Binder variants against an SRPBCC family protein

The target is an SRPBCC family protein from Leotiomycetes.

Target sequence: MTANTQIEIEASPEEVKNVFFDFPNWREIKNDMIKTVARLPGHAEGPIQKGEKLAVNFRGVNSQVTVLENSPSEFKWRGDTLYVMSGEHSFRFEPSKTTPGGTTFYNSEEPFRLSILVMKLLPATTMFNQFCKDFKARVESVKQEGTKF

Starting minibinder sequence: GRERLKRAVRDGIATAPSLDDAERSVMRILQDATRRNGPFSPDLQDAILYAMVAGGRDFRARQ

This is the structural model for those sequences.
């Protein structure tokens, strides 16, 4: 079972990623599913590497995830700390084929074990769509402020 | 009611011999509860989630 959602964002993949990786300001997305993301104290300098652990607050549950992929078009992590949060979550940032200069942002999860039950218990597609909407609004707000001169 | 359901979910995970058994136990518990009482309210969904998290922590602690 997987949950797959996507949304068109009126900003380039670079602009979208700049907002996404601005973890200290993640709370400005104002999303109830993924409330915070943070690199751990003492993390290495520079870009997030495969294998790095991140602190994630999922719906009020504090957990850690392990980065599986951080490529130009995909950021993926694996959660298996609490068994209920076990799965692989993928964010993709593709140049849009329908929005000129824009990004198709994909938000998906492949749950394992008890996370399958979480996705049946909670309205997963609705929550993932809401994250897409909240993130889109944040990215476009940041972009609009950057072009107001 | 609510407290009995939360305890059943937590214990269904915590005492299971495997994660596969934990999944089956919780699935049956939630299906039975839905059959008796209908869909879960948002507050009850969160309570069940937190019971599953607590059960998962307990399961891992004894492994």

All structures and outcomes here are computed rather than measured, so read every effect on binding as a prediction.

The starting design serves as the first parent sequence. Its second helix meets target Leu114, lightly through Ala22 and more fully through Glu23. What follows from A22I with E23I?

Result: The variant is far inferior by the score, and no reliable complex is predicted. Two branched side chains may fit poorly beside Leu114, but their effects cannot be separated.

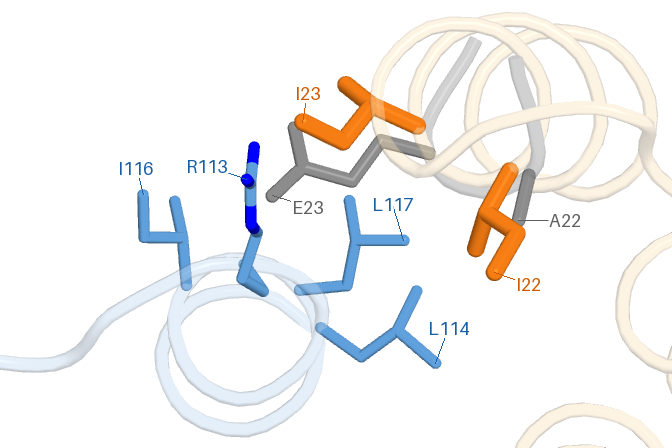
A22I and E23I overlaid on the parent's pose, with old side chains gray, new ones orange, and target Arg113, Leu114, Ile116 and Leu117 blue. The close-ups each come from a single predicted structure, whose polar contacts are dashed; the discussion ignores those that don't recur across predictions.

Binder Ile13, in the first helix, rests against target Leu114, while Asp20, in the second, has no consistent partner. How do I13S and D20K fare together?

Result: By the score they are far inferior, leaving the binder's placement uncertain. Serine offers the leucine little nonpolar surface, and lysine reverses a charge; either could be responsible.

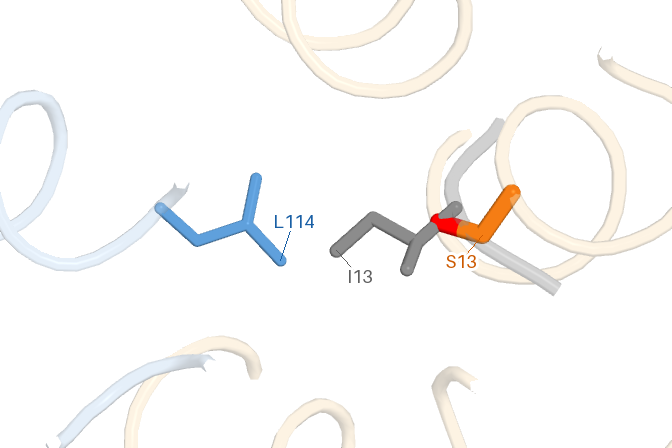
I13S overlaid on the parent's pose, beside target Leu114.

I13V shortens the same neighbor of target Leu114, and F59D replaces a third-helix ring lying against target Tyr83. What does this pair do?

Result: It proves far inferior by the score, with no dependable binding arrangement. Trading an aromatic contact for a charge seems the harsher edit, though valine may contribute.

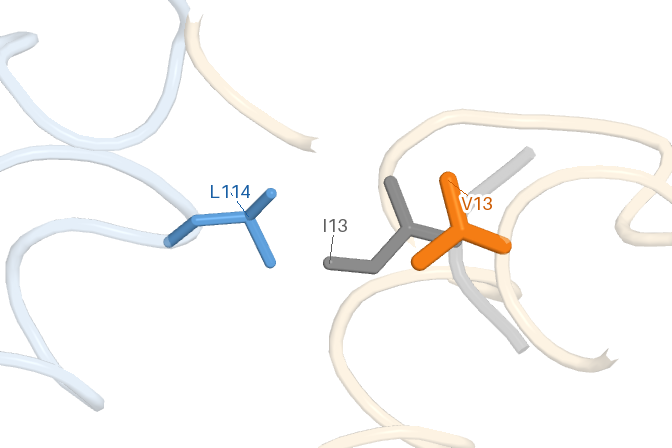
I13V overlaid on the parent's pose, beside target Leu114.

What if E23F alone puts an aromatic ring where binder Glu23 meets target Leu114?

Result: This single edit is far inferior by the score, and the binder finds no convincing placement. Having a leucine nearby is apparently not enough to make a nonpolar side chain preferable to glutamate.

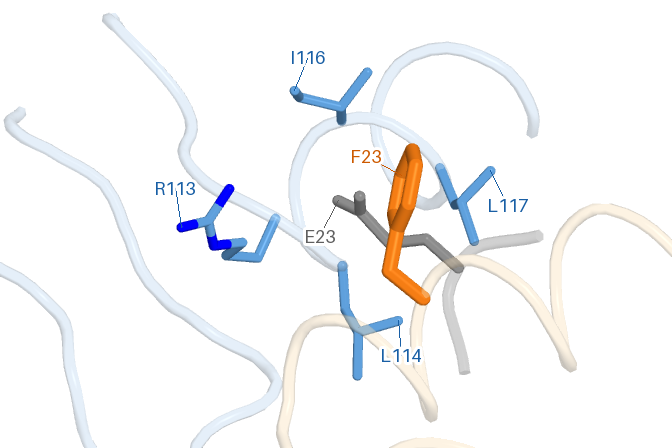
E23F with target Arg113, Leu114, Ile116 and Leu117.

Binder Met27, in the second helix, touches target Leu117 and Lys120, and binder Arg60, in the third, touches target Tyr83. How does M27K with R60K compare?

Result: The variant is superior by the score and becomes the parent sequence. Lys27 retains Leu117 and Lys60 retains Tyr83. Binder Glu23 gains a salt bridge to target Arg113, while binder Met52 exchanges target Leu117 for Leu114. Lysine's hydrocarbon stem can preserve packing while its charged tip stays in water. The gain may come from the adjusted contacts, but neither edit can be credited alone.

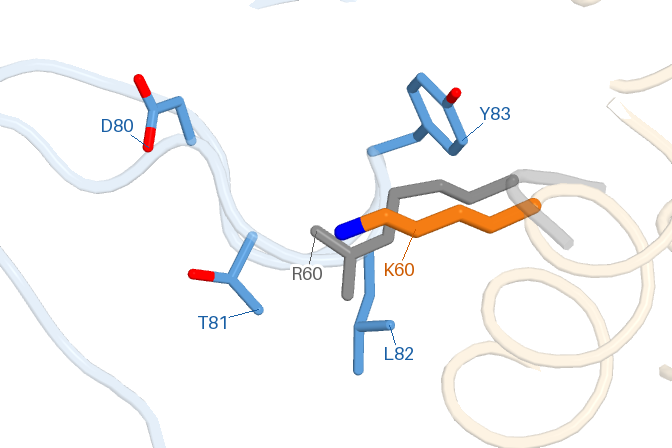
R60K with target Asp80, Thr81, Leu82 and Tyr83.

Gly56, in the binder's third helix, only grazes target Leu82, Tyr83 and Val84. What happens when G56Y gives it a side chain?

Result: The score marks it far inferior. Tyr56 contacts Leu82 and Tyr83, but binder Val26, Met52 and Phe59 lose target Leu117, Leu114 and Tyr83, respectively. Glycine probably permits a close approach that the ring obstructs.

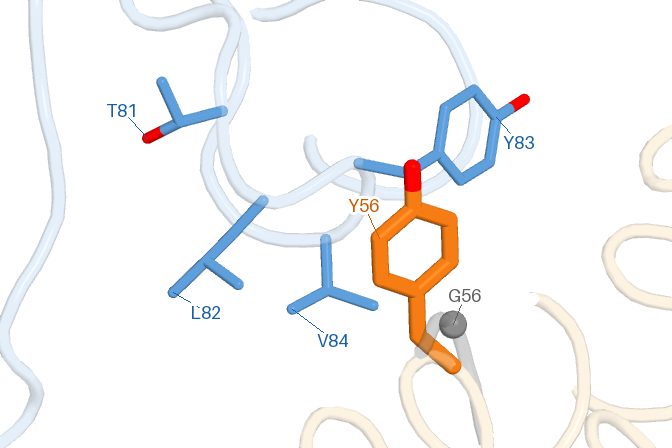
G56Y with target Thr81, Leu82, Tyr83 and Val84.

In the parent sequence, Asp20 now forms a salt bridge with target Arg113, and third-helix Met52 sits among target Val84, Leu114 and Val118. What comes of D20Q with M52V?

Result: A far inferior variant by the score, without a trustworthy modelled complex. Glutamine lacks the charge for a salt bridge, and valine lacks methionine's reach, so both are plausible causes.

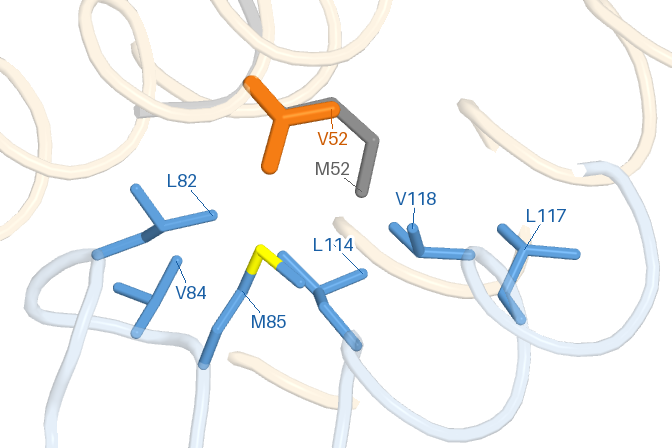
M52V with target Val84, Met85, Leu114 and Val118.

Along the binder's third helix, Val53 touches target Val61 and Phe59 touches target Tyr83. Where do V53L and F59Y leave the design?

Result: It is superior by the score, and both edits enter the parent sequence. Leu53 meets target Leu82 and Val84, while Tyr59 stays against Tyr83. Binder Glu23 picks up target Leu117 but loses its salt bridge to Arg113, and binder Tyr50 loses a hydrogen bond to the backbone of target Arg59. Leucine's longer reach into a nonpolar patch may outweigh those losses, although its effect is not isolated from tyrosine's.

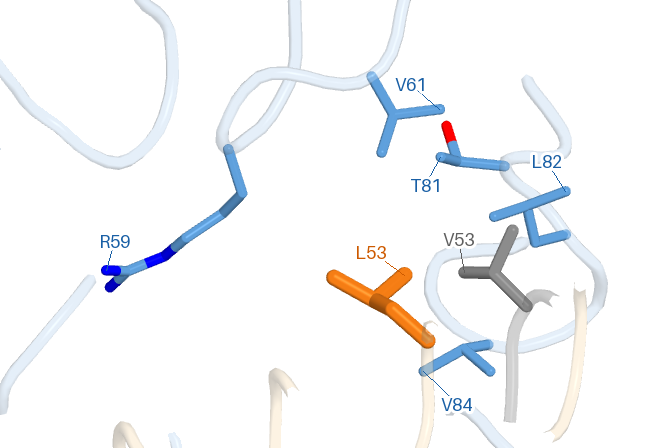
V53L with target Val61, Leu82 and Val84.

Binder Glu23 now lies against target Arg113 and Leu117. How does E23W perform?

Result: Tryptophan is inferior by the score. It keeps both neighbors, adds target Leu114 and donates a hydrogen bond to the Arg113 backbone, so the contacts do not explain the decline. Losing a negative charge near arginine may matter more than the added packing.

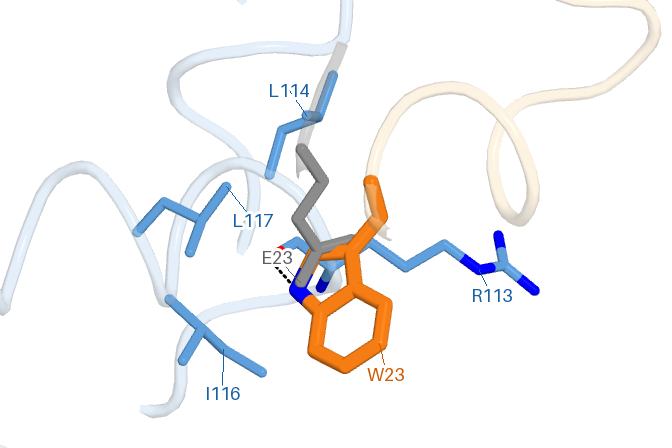
E23W with target Arg113, Leu114, Ile116 and Leu117.

Phe40, in a binder loop, contacts target Leu122, and binder Lys60 leans on target Tyr83. What is the effect of F40D with K60Q?

Result: The pair is far inferior by the score, and its binding geometry is unresolved. Aspartate is a poor partner for leucine, while glutamine removes a positive charge beside an aromatic ring. Either could contribute.

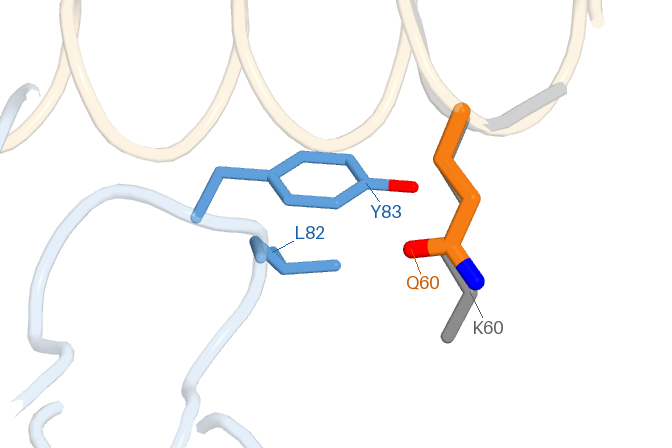
K60Q overlaid on the parent's pose, with target Leu82 and Tyr83.

Binder Lys27 touches target Leu117, and binder Tyr59 touches target Tyr83. What do K27W and Y59I bring?

Result: By the score, the variant is inferior. Trp27 reaches target Leu117 and Lys120, and Ile59 keeps Tyr83. Binder Met52 regains Leu117, and binder Gln63 forms a hydrogen bond to Tyr83. However, target Arg113 loses both its salt bridge with binder Asp20 and its packing with binder Glu23, which may cost more than the additions supply.

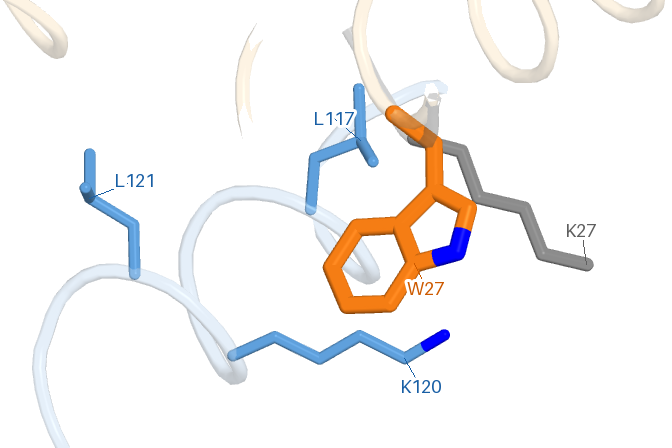
K27W with target Leu117, Lys120 and Leu121.

Binder Ala22 brushes target Leu114, next to where binder Glu23 meets target Arg113 and Leu117. How does A22S with E23K turn out?

Result: It is far inferior by the score and yields no reliable bound structure. Lysine may repel Arg113, consistent with the other replacements of Glu23, though serine also brings polarity toward a leucine.

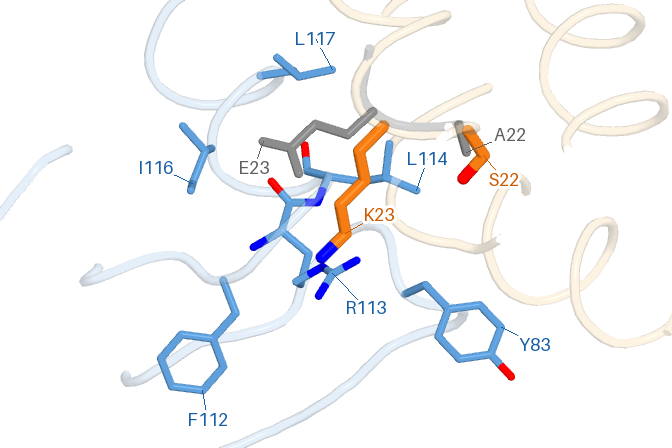
A22S and E23K overlaid on the parent's pose, with target Arg113, Leu114 and Leu117.

Gln31, in the binder's second helix, makes only glancing contact with target Leu121. What does Q31D do?

Result: Aspartate is superior by the score and is carried into the parent sequence. It has no persistent target contact, so direct interactions do not account for the gain. One possibility is that it steadies the helix by pairing with binder Lys27, a turn away.

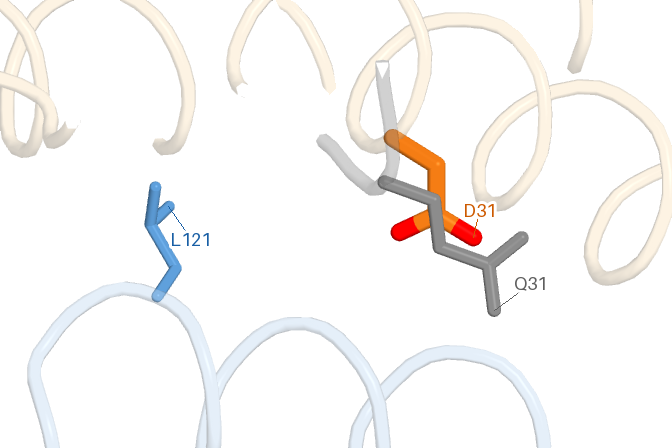
Q31D beside target Leu121.

Ile48, in the binder's third helix, sits against target Leu121. What happens when I48V trims it by one carbon?

Result: The two designs are about level by the score, and the parent sequence keeps isoleucine. Valine still reaches Leu121, suggesting that either branched nonpolar residue serves here.

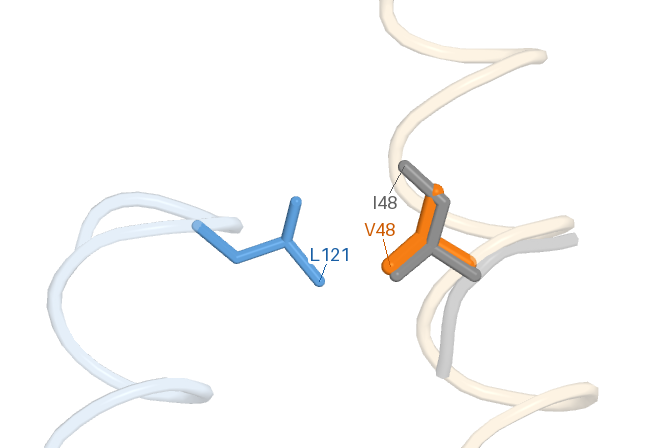
I48V beside target Leu121.

On the binder's second helix, Glu23 touches target Arg113 and shares target Leu117 with Val26. How does E23M with V26F compare?

Result: The combination is far inferior by the score. Met23 contacts target Arg113 and Leu114, and Phe26 contacts target Leu114 and Leu117. Since packing persists, contacts alone give no clear explanation; the missing carboxylate or the ring's bulk may be the cause.

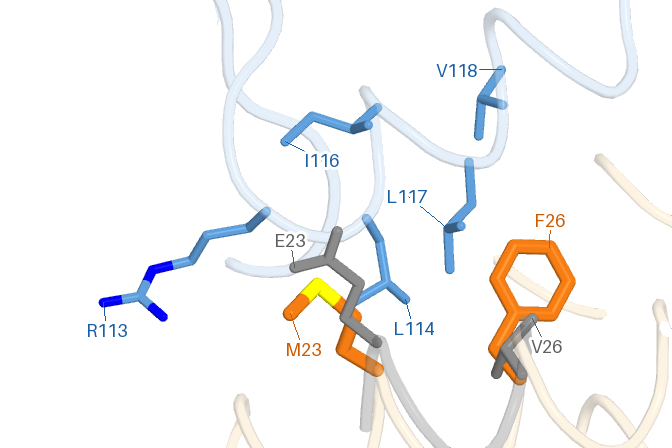
E23M and V26F with target Arg113, Leu114, Leu117 and Val118.

Binder Leu19, in the second helix, meets target Tyr83, while binder Gln45, in the third, meets target Leu121 and Leu122. What follows from L19W and Q45W?

Result: The score rates this variant far inferior, and the prediction settles on no convincing complex. One or both sites may lack room for tryptophan's large, rigid rings.

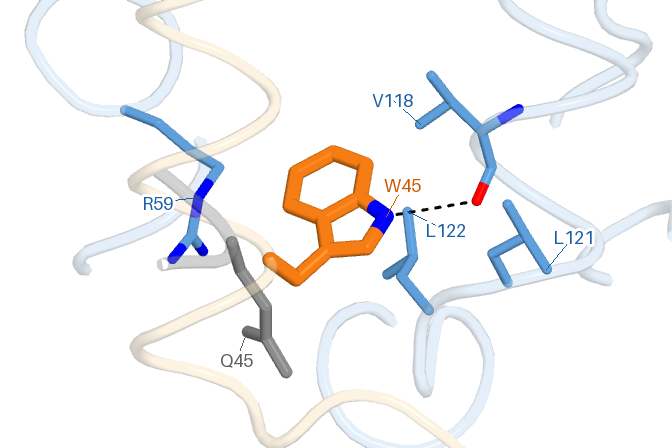
Q45W with target Arg59, Val118, Leu121 and Leu122.

Binder Ile48 rests on target Leu121, and binder Lys60 on target Tyr83. How do I48R and K60N fare?

Result: They are far inferior by the score, with no secure placement on the target. Unlike the tolerated valine, arginine brings a charge to a nonpolar contact, and asparagine may be too short to lie along Tyr83. Their shares of the loss are unknown.

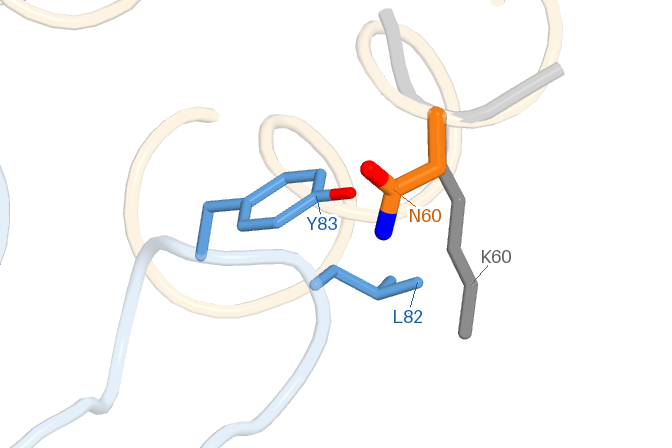
K60N overlaid on the parent's pose, with target Leu82 and Tyr83.

The best design overall carries M27K, Q31D, V53L, F59Y and R60K. It is far superior to the start by the score, and its interface is predicted with confidence.

Final sequence: GRERLKRAVRDGIATAPSLDDAERSVKRILDDATRRNGPFSPDLQDAILYAMLAGGRDYKARQ

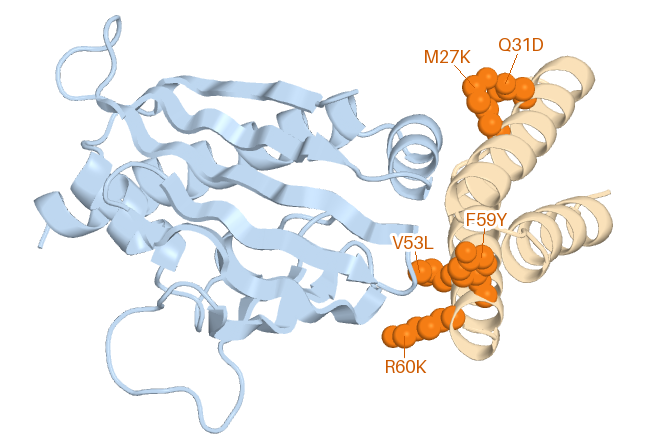
The whole final complex, with the target pale blue, the binder pale orange and side chains that differ from the start as orange spheres.

The predictions favor a binder that covers this target's nonpolar surface with closely fitted side chains. On the binder's third helix, Met52 spans target Val84, Leu114 and Val118, Leu53 reaches target Val61, Leu82, Val84 and Met85, and Leu49 and Tyr50 extend that patch. Binder Ile13, Ala22 and Val26 cover target Leu114 and Leu117. Binder Phe40, Gln45 and Ile48 gather around target Leu121, with valine an acceptable alternative at position 48. Target Tyr83 is met by binder Leu19, an aromatic ring at 59 and a long, positively charged residue at 60.

Around this core, the favored design places acids by the target's arginines: binder Asp20 and Glu23 near Arg113, and binder Asp46 opposite Arg59. Binder Lys27 and Arg57 lie along target Leu117 and Leu82, respectively, and aspartate is preferred to glutamine at binder position 31. The predictions argue against replacing binder Glu23 with a nonpolar or positive residue and against a bulky ring at Gly56, even when the new side chain adds contacts. With less certainty, because the edits come in pairs, they also disfavor shortening binder Ile13 or Met52, putting charges at positions 40, 48 or 59, and placing tryptophan at 19 or 45.